# Reshaping a minibinder's interface with a bacteriophage protein

Target, a bacteriophage protein or one domain of it: MSCDKKRLAFVYLFEYKYMQSDEKPLFWVGSSKKDLCALPAEVRQFFGHALDVAQRGSHHQAAKVLRSFGGAGVLEIVEDDAAGTYRAVYTVRYREAVFVLHCFQKKSKCGIATPSEEMDIVRSRLKVVEILAKELRSGKTYH

Starting minibinder, 73 residues: QSPMEKVLKFLKDDPEFYRFLPPDMRKRLKDFHQLFVKNGSLLSKEEKKAFSDFLDELMQMMQEFFEEQDRKQ

This is the structural model for those sequences.
Amino acid sequence: MSCDKKRLAFVYLFEYKYMQSDEKPLFWVGSSKKDLCALPAEVRQFFGHALDVAQRGSHHQAAKVLRSFGGAGVLEIVEDDAAGTYRAVYTVRYREAVFVLHCFQKKSKCGIATPSEEMDIVRSRLKVVEILAKELRSGKTYH
Amino acid sequence: QSPMEKVLKFLKDDPEFYRFLPPDMRKRLKDFHQLFVKNGSLLSKEEKKAFSDFLDELMQMMQEFFEEQDRKQ
Repeated sequence: MSCDKKRLAFVYLFEYKYMQSDEKPLFWVGSSKKDLCALPAEVRQFFGHALDVAQRGSHHQAAKVLRSFGGAGVLEIVEDDAAGTYRAVYTVRYREAVFVLHCFQKKSKCGIATPSEEMDIVRSRLKVVEILAKELRSGKTYH
Repeated sequence: QSPMEKVLKFLKDDPEFYRFLPPDMRKRLKDFHQLFVKNGSLLSKEEKKAFSDFLDELMQMMQEFFEEQDRKQ
């Protein structure tokens, strides 16, 4: 009950902050910004560029669709570095923003597939984004 | 009176959320609420930038709060 009203407050702040631009803003879900900022500098620069391309309505040529998330709107970009392989997952499905869902290092020598734990984080954060987008489309605002 | 003033007041006056915030965020929330009470939506360029930075942090704290509440269910 009180959580619902706090979620409406969040929607208003989102609209105030993010829905004023000709380009899509970036919205960082959970710890995704902190996680990206912890990556090596060249990886951060590469992912930053890919996100900038997404904000302008395009897609980076290296970005790949994660089809297990129900269509063409969830993308992954991969960058190799001396310490390992790094991934950023984001959505371009929503006109309101590019939502950065998860950034992580795949350390595994034993798998080509993305670890299920990391994909569980992506799924959880995508549910958060879906709720937010529905609230934004409802048209309810503070007056 | 403005919608932003109402939102900031609601968050400041919600004891569960307010206690969740670090002390520096509590102070900034109160200060920005008072700023909107005093000035309405008429903010200087510098105040707008400071408020935008504050909103980034506030919304991050709100996301963490929602995650914590969801875990308790």

The site centred on a target helix displaying Phe10, Tyr12, Leu13, Phe14 and Tyr16, with positively charged Lys6, Arg7 and Lys17 at its ends and a strand carrying Phe27 and Trp28 alongside. The binder covered this surface with its first and fourth helices.

All structures and binding effects described here were computed, not measured. Each candidate was compared with the template, meaning the best design up to that point.

## D14N/D56P

The modelled interaction got weaker with D14N/D56P. The binder's Asp14 and Asp56 had formed salt bridges with target Lys6 and Lys17, respectively. Both charges were removed, and proline, which lacks a backbone NH, may also have distorted the fourth helix. The candidate could not be placed reliably on the target, and the starting design remained the template.

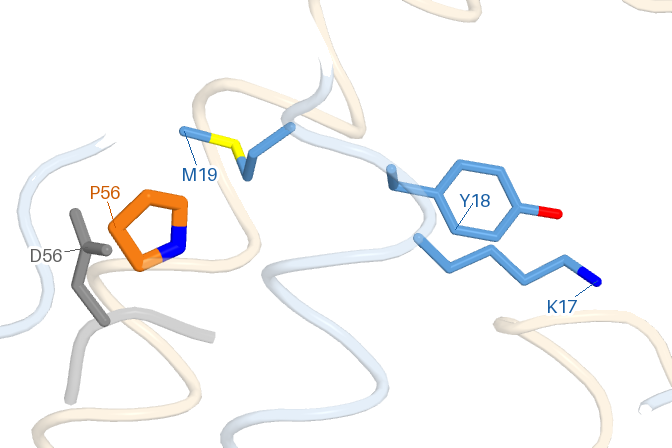
D56P near target Lys17, Tyr18 and Met19, with the old side chain gray, the new one orange and target residues blue. In every panel, a dashed line is a polar contact in that particular model; the text follows the consensus of the predictions, so the two can differ.

## M59L/Q63M

M59L/Q63M was predicted to be helpful and became the template. Binder Leu59 kept methionine's contacts with target Phe10, Leu13 and Phe14, trading Tyr18 for Lys17 and Phe27. Binder Met63 gave up glutamine's hydrogen bonds to the target backbone at Trp28 and Gly30, but reached Val29, Val128 and Leu132. Burying more nonpolar surface probably outweighed those bonds and a lost salt bridge between binder Asp70 and target Arg7.

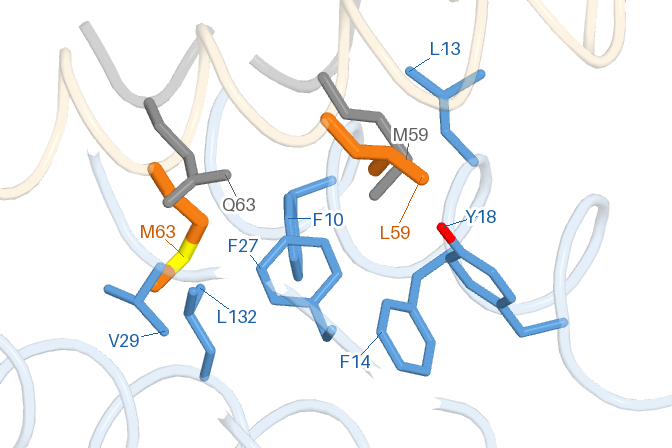
M59L/Q63M among target Phe10, Leu13, Phe27, Val29 and Leu132.

## M62H/E67D

With M62H/E67D, predicted binding was far weaker, and the pair was dropped. Binder Met62 had rested on target Ala9 and Phe10, while binder Glu67 paired with target Arg125. No dependable binding geometry emerged afterwards. Histidine may have been too polar for that patch, and aspartate too short to reach the arginine.

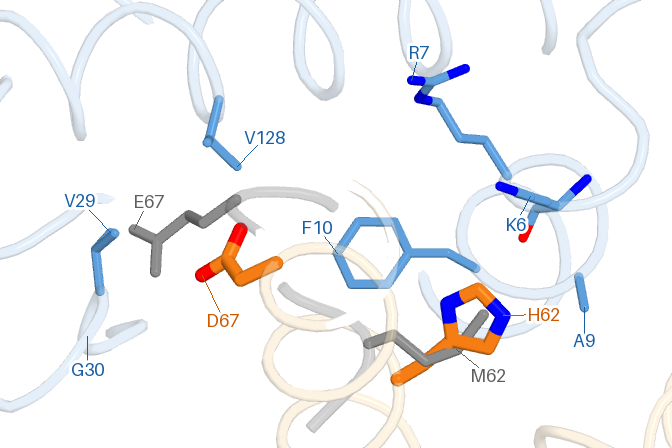
M62H/E67D with target Ala9, Phe10 and Val128.

## L59F/Q60R

The swaps L59F/Q60R were predicted to be harmless but no help, so the template stayed. Binder Phe59 covered the same hydrophobic residues as leucine, losing only target Lys17. Binder Arg60 touched target Gly30 instead of hydrogen bonding to the Trp28 backbone. The pocket apparently had room for a ring.

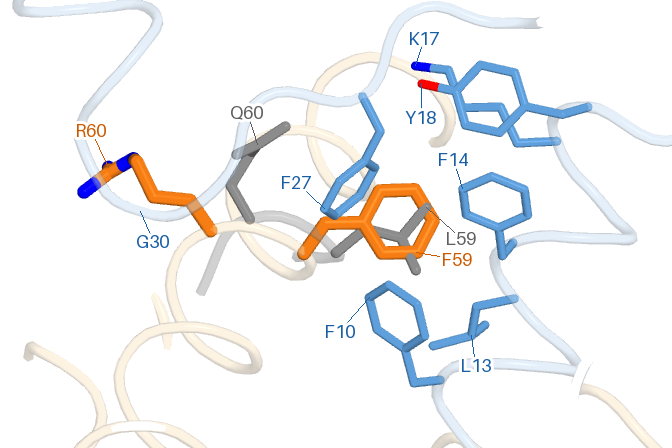
L59F/Q60R beside target Phe10, Phe14, Phe27 and Gly30.

## K6N/D14I

The modelled interface deteriorated sharply under K6N/D14I, which was discarded. Binder Lys6 had only grazed target Tyr142 and His143, whereas binder Asp14 held a salt bridge to the target's own Lys6. Losing that acid seemed the likelier cause, although the swaps came together and the new complex was too uncertain to inspect.

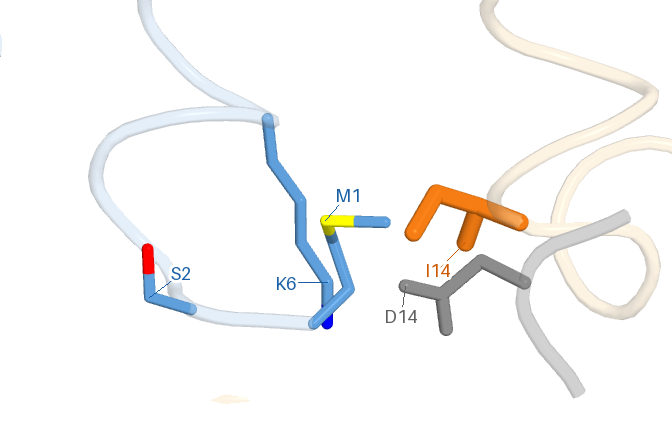
D14I near target Met1, Ser2 and Lys6.

## L59V/Q60N

Predicted binding hardly moved with L59V/Q60N, and neither swap was kept. The binder's smaller Val59 retained target Phe10, Leu13 and Phe27, exchanging Phe14 and Lys17 for Tyr18. Binder Asn60 lost the hydrogen bond to target Trp28, again suggesting that this bond was dispensable.

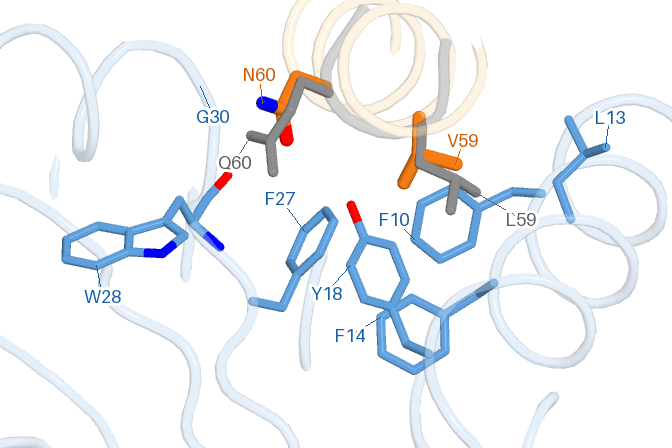
L59V/Q60N with target Phe10, Leu13, Tyr18, Phe27 and Trp28.

## S52D/D70E

S52D/D70E left the expected affinity about the same and was not adopted. Binder Asp52 turned a hydrogen bond with target Lys17 into a salt bridge. At binder position 70, glutamate lost the bridge to target Lys127 and lay against Val128. The gain and loss may have cancelled.

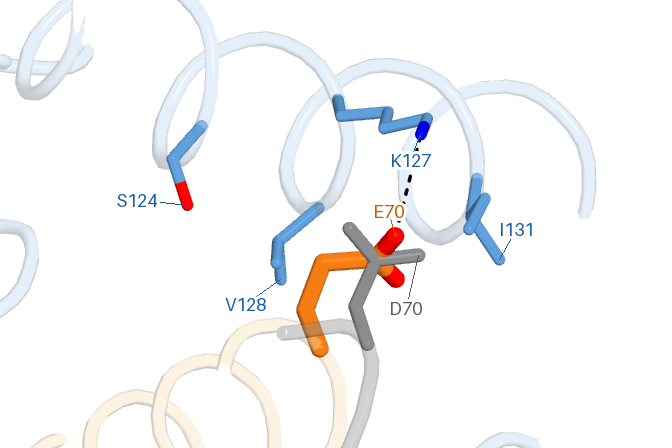
D70E beside target Ser124, Lys127, Val128 and Ile131.

## F10L/L55I/Q60G

The modelled interaction held steady with F10L/L55I/Q60G, leaving the template unchanged. Binder Leu10 kept target Lys5 and Lys6 and added Tyr142, while binder Ile55 kept target Tyr16 and shifted from Leu13 to Lys17. Binder Gly60 made almost no contact. Neither the original ring nor the glutamine appeared essential.

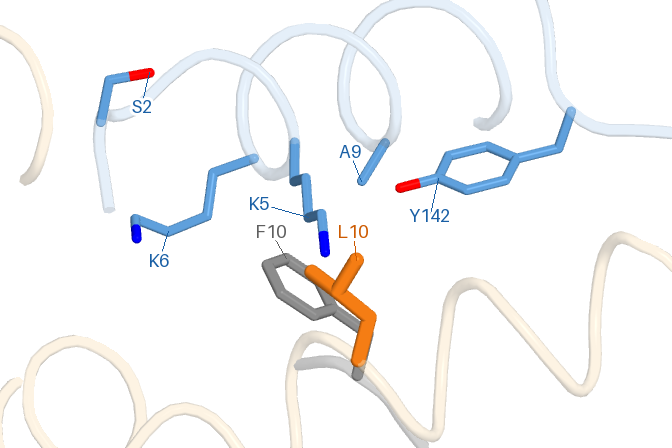
F10L near target Lys5, Lys6 and Tyr142.

## F10E/D70L

F10E/D70L was expected to enhance affinity and was carried forward. Binder Phe10 had leaned on target Lys5 and Lys6; glutamate instead formed a salt bridge with Lys5 and touched Met1. Binder Leu70 surrendered the bridge to target Lys127 for contacts with Val128 and Ile131. Each swap plausibly suited its surroundings, putting an acid beside lysine and a hydrocarbon beside nonpolar residues.

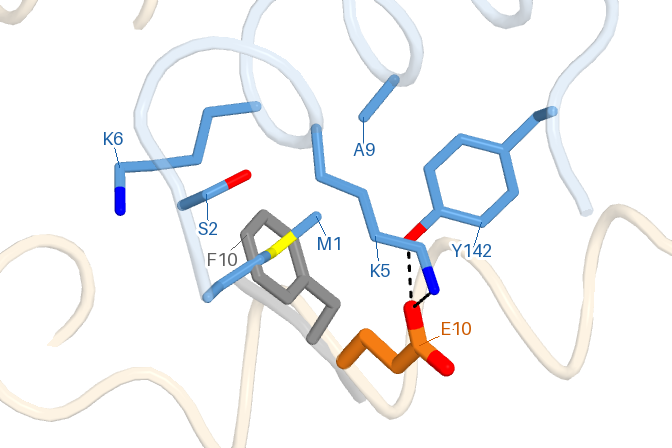
F10E near target Met1, Lys5 and Lys6.

## L11M/F65L/F66H

Predicted binding was weaker for L11M/F65L/F66H, so the template stood. Binder Met11 added target Leu13, and binder Leu65 still met target Lys6. Binder His66, however, left target Lys6, Arg7 and Phe10, touching Ile131 and hydrogen bonding to the Val128 backbone. New polar contacts here and elsewhere apparently failed to replace the phenylalanine's packing.

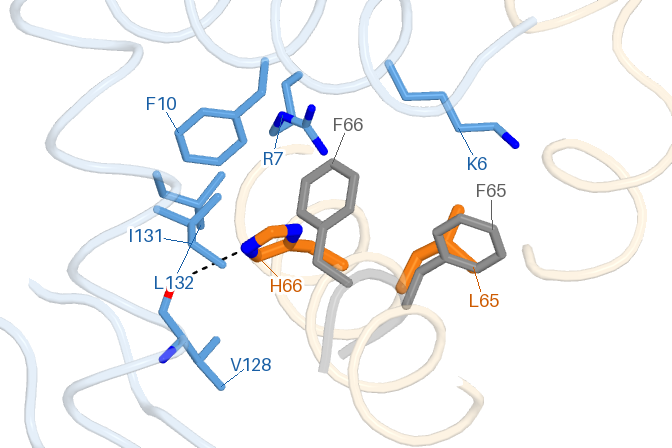
F65L/F66H among target Lys6, Arg7, Phe10, Val128 and Leu132.

## F66I/Q69M

The candidate F66I/Q69M was expected to reduce affinity and was set aside. Binder Ile66 held target Arg7 and Leu132 but lost Lys6 and Phe10, while binder Met69 settled against target Cys3 and Lys6. As with histidine, replacing binder Phe66 cost contact with target Phe10, suggesting that the phenyl ring fitted this space particularly well.

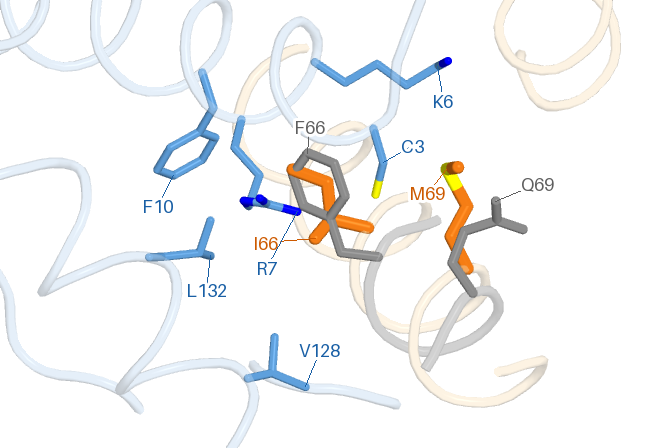
F66I/Q69M with target Cys3, Lys6, Arg7, Phe10 and Leu132.

## L59R/E67S

L59R/E67S was predicted to be very harmful and went no further. Binder Leu59 had nestled among target Phe10, Leu13, Phe14 and Phe27, and binder Glu67 had touched target Val128. No trustworthy arrangement was found for the candidate. Burying a positive charge in a hydrophobic pocket beside target Lys17 was a likely problem.

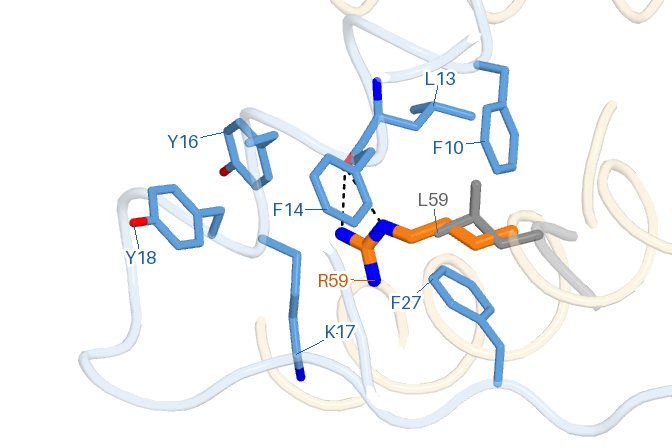
L59R amid target Phe10, Leu13, Phe14, Lys17 and Phe27.

## P3Q/D56E/Q60I

The modelled interface improved with P3Q/D56E/Q60I, giving a new template. Binder Gln3 stayed on target Tyr12 and added a hydrogen bond to the Tyr142 backbone. Binder Glu56 paired with target Lys33, where aspartate had engaged Lys17 and Tyr18. Binder Ile60 lay against target Trp28 and Gly30, a surface glutamine had scarcely reached in the preceding template. Any of these could have contributed.

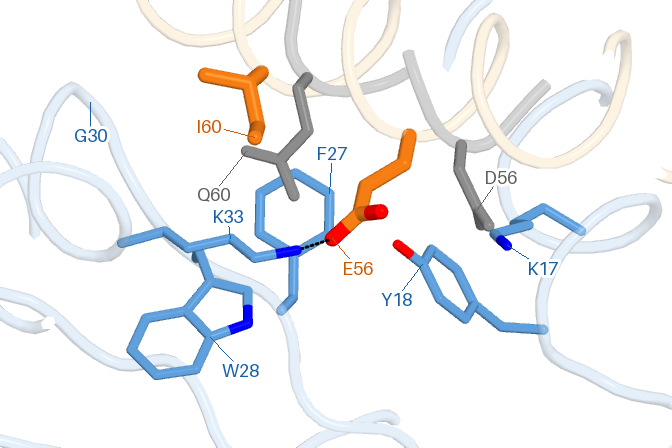
D56E/Q60I near target Lys17, Trp28, Gly30 and Lys33.

## L29Q/K30R/S52D

With L29Q/K30R/S52D, the modelled interaction got stronger, and all three swaps were kept. Binder positions 29 and 30 had no persistent target contact before or after. Binder Asp52 replaced serine's hydrogen bonds to target Lys17 with a salt bridge. S52D had earlier been part of a neutral pair; perhaps it mattered more now that binder Glu56 paired with target Lys33, though indirect effects of the other swaps remained possible.

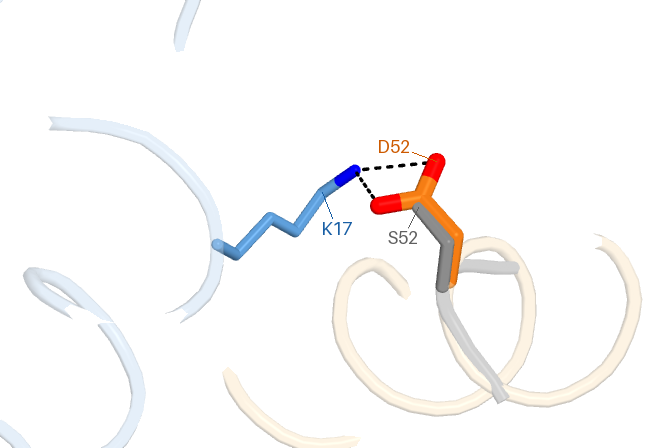
S52D beside target Lys17.

## M4I/E10I/D14E

M4I/E10I/D14E was predicted to be harmful and was rejected. Binder Met4 had spanned target Tyr12, Leu13 and Tyr16, whereas the shorter, branched isoleucine made no lasting contact. Binder Ile10 touched target Leu13 and Tyr142 but lost the Lys5 salt bridge. Since binder Glu14 preserved the bridge to target Lys6, the other swaps seemed likelier causes.

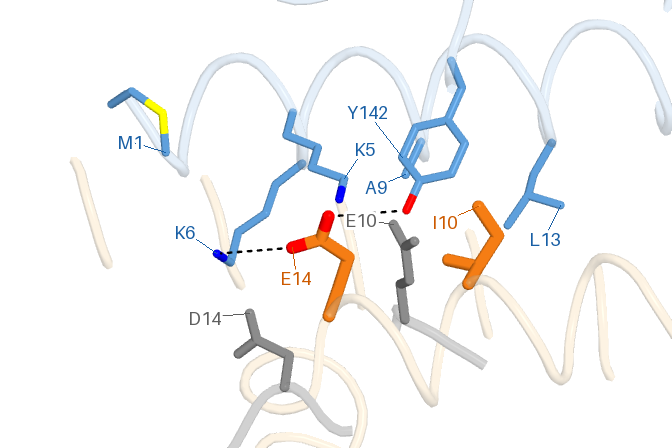
E10I/D14E with target Met1, Lys5, Lys6, Leu13 and Tyr142.

## M62W/M63A

Expected affinity fell steeply with M62W/M63A, and the template was retained. Binder Trp62 added target Lys6 and Leu13, but binder Ala63 kept only target Phe27, abandoning Phe10, Val29, Val128, Val129 and Leu132. Alanine probably left a cavity. Tryptophan may also have crowded binder Val7 and Leu11, which both lost target Ala9.

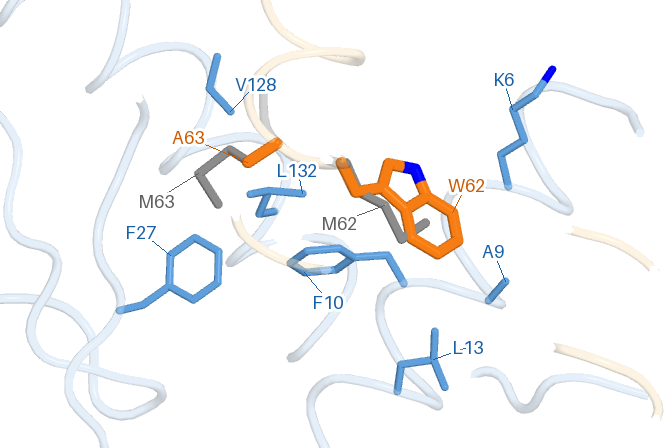
M62W/M63A among target Ala9, Phe10, Phe27, Val128 and Leu132.

## K6R/D14N/F51G

The modelled interaction became much weaker with K6R/D14N/F51G, which was not kept. Binder Arg6 found a salt bridge with target Glu15, but binder Asn14 lost the one with target Lys6. Binder Gly51 no longer covered target Tyr16, and its neighbour Asp52 lost the bridge to target Lys17. Besides removing a ring, glycine may have loosened the helix.

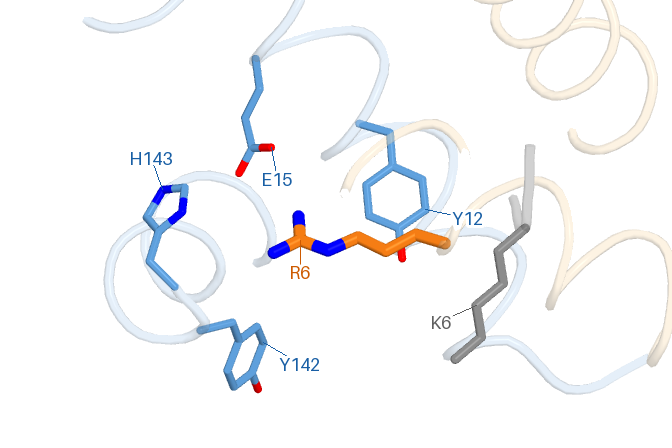
K6R near target Tyr12, Glu15 and Tyr142.

## K6T/L59Y

For K6T/L59Y, predicted binding was far weaker, and the template stayed. Binder Thr6 only brushed target Tyr142, against which lysine had rested. Binder Tyr59 kept all of leucine's partners and added hydrogen bonds to the target backbone at Leu13 and Phe14, while nearby binder residues lost some packing. The contacts did not explain so large a drop, though burying a hydroxyl may have been costly.

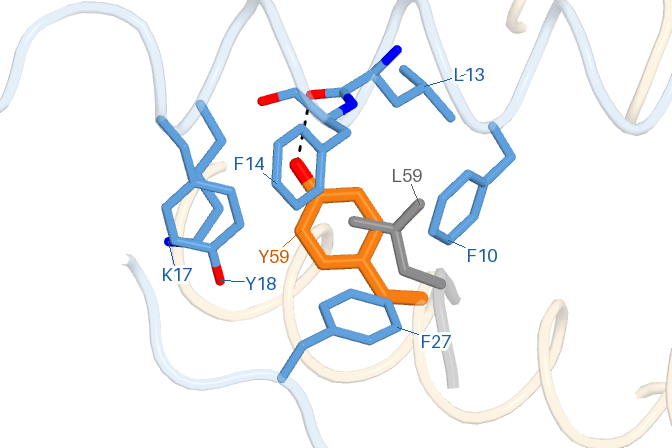
L59Y amid target Phe10, Leu13, Phe14, Tyr18 and Phe27.

## The resulting design

The best design carried P3Q/F10E/L29Q/K30R/S52D/D56E/M59L/Q60I/Q63M/D70L. Its interface was modelled with confidence, and its predicted binding was far stronger than at the start.

Final sequence: QSQMEKVLKELKDDPEFYRFLPPDMRKRQRDFHQLFVKNGSLLSKEEKKAFDDFLEELLIMMMEFFEEQLRKQ

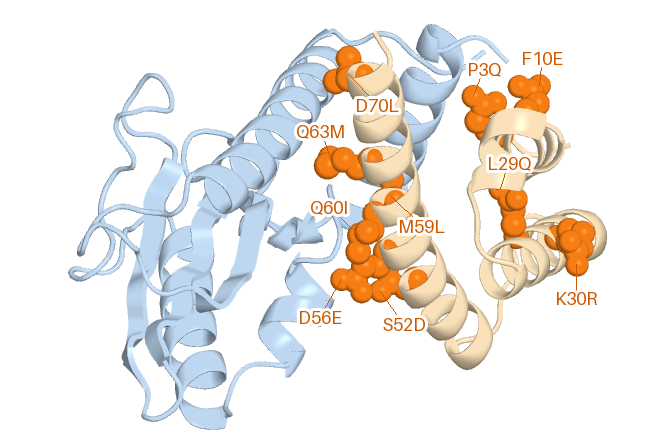
The final complex, with the target pale blue, the binder pale orange and side chains that differ from the start as orange spheres.

## What this target wants from a binder

The predictions favored a nonpolar core on the binder's fourth helix. Leu59, Met62, Met63 and Phe66 surrounded target Phe10, with the latter two also reaching target Leu132. Binder Ile60 and Leu70 extended this surface, while binder Met4, Val7, Phe51 and Leu55 together covered target Tyr12, Leu13 and Tyr16. Binder position 59 also accepted valine or phenylalanine, so nonpolar character seemed to matter more there than size.

At the rim, the predictions favored acids facing lysines: binder Glu10, Asp14, Asp52 and Glu56 paired with target Lys5, Lys6, Lys17 and Lys33, respectively. Every candidate lacking an acid at binder position 14 had weaker predicted binding.

Because swaps came in groups, individual lessons remained inferences. On the binder, the predictions argued against charged or polar groups at 59 and 62, shortening Met4 or Met63, replacing Phe66, and placing proline at 56 or glycine at 51. Extra hydrogen bonds or salt bridges did not rescue candidates that gave up central packing.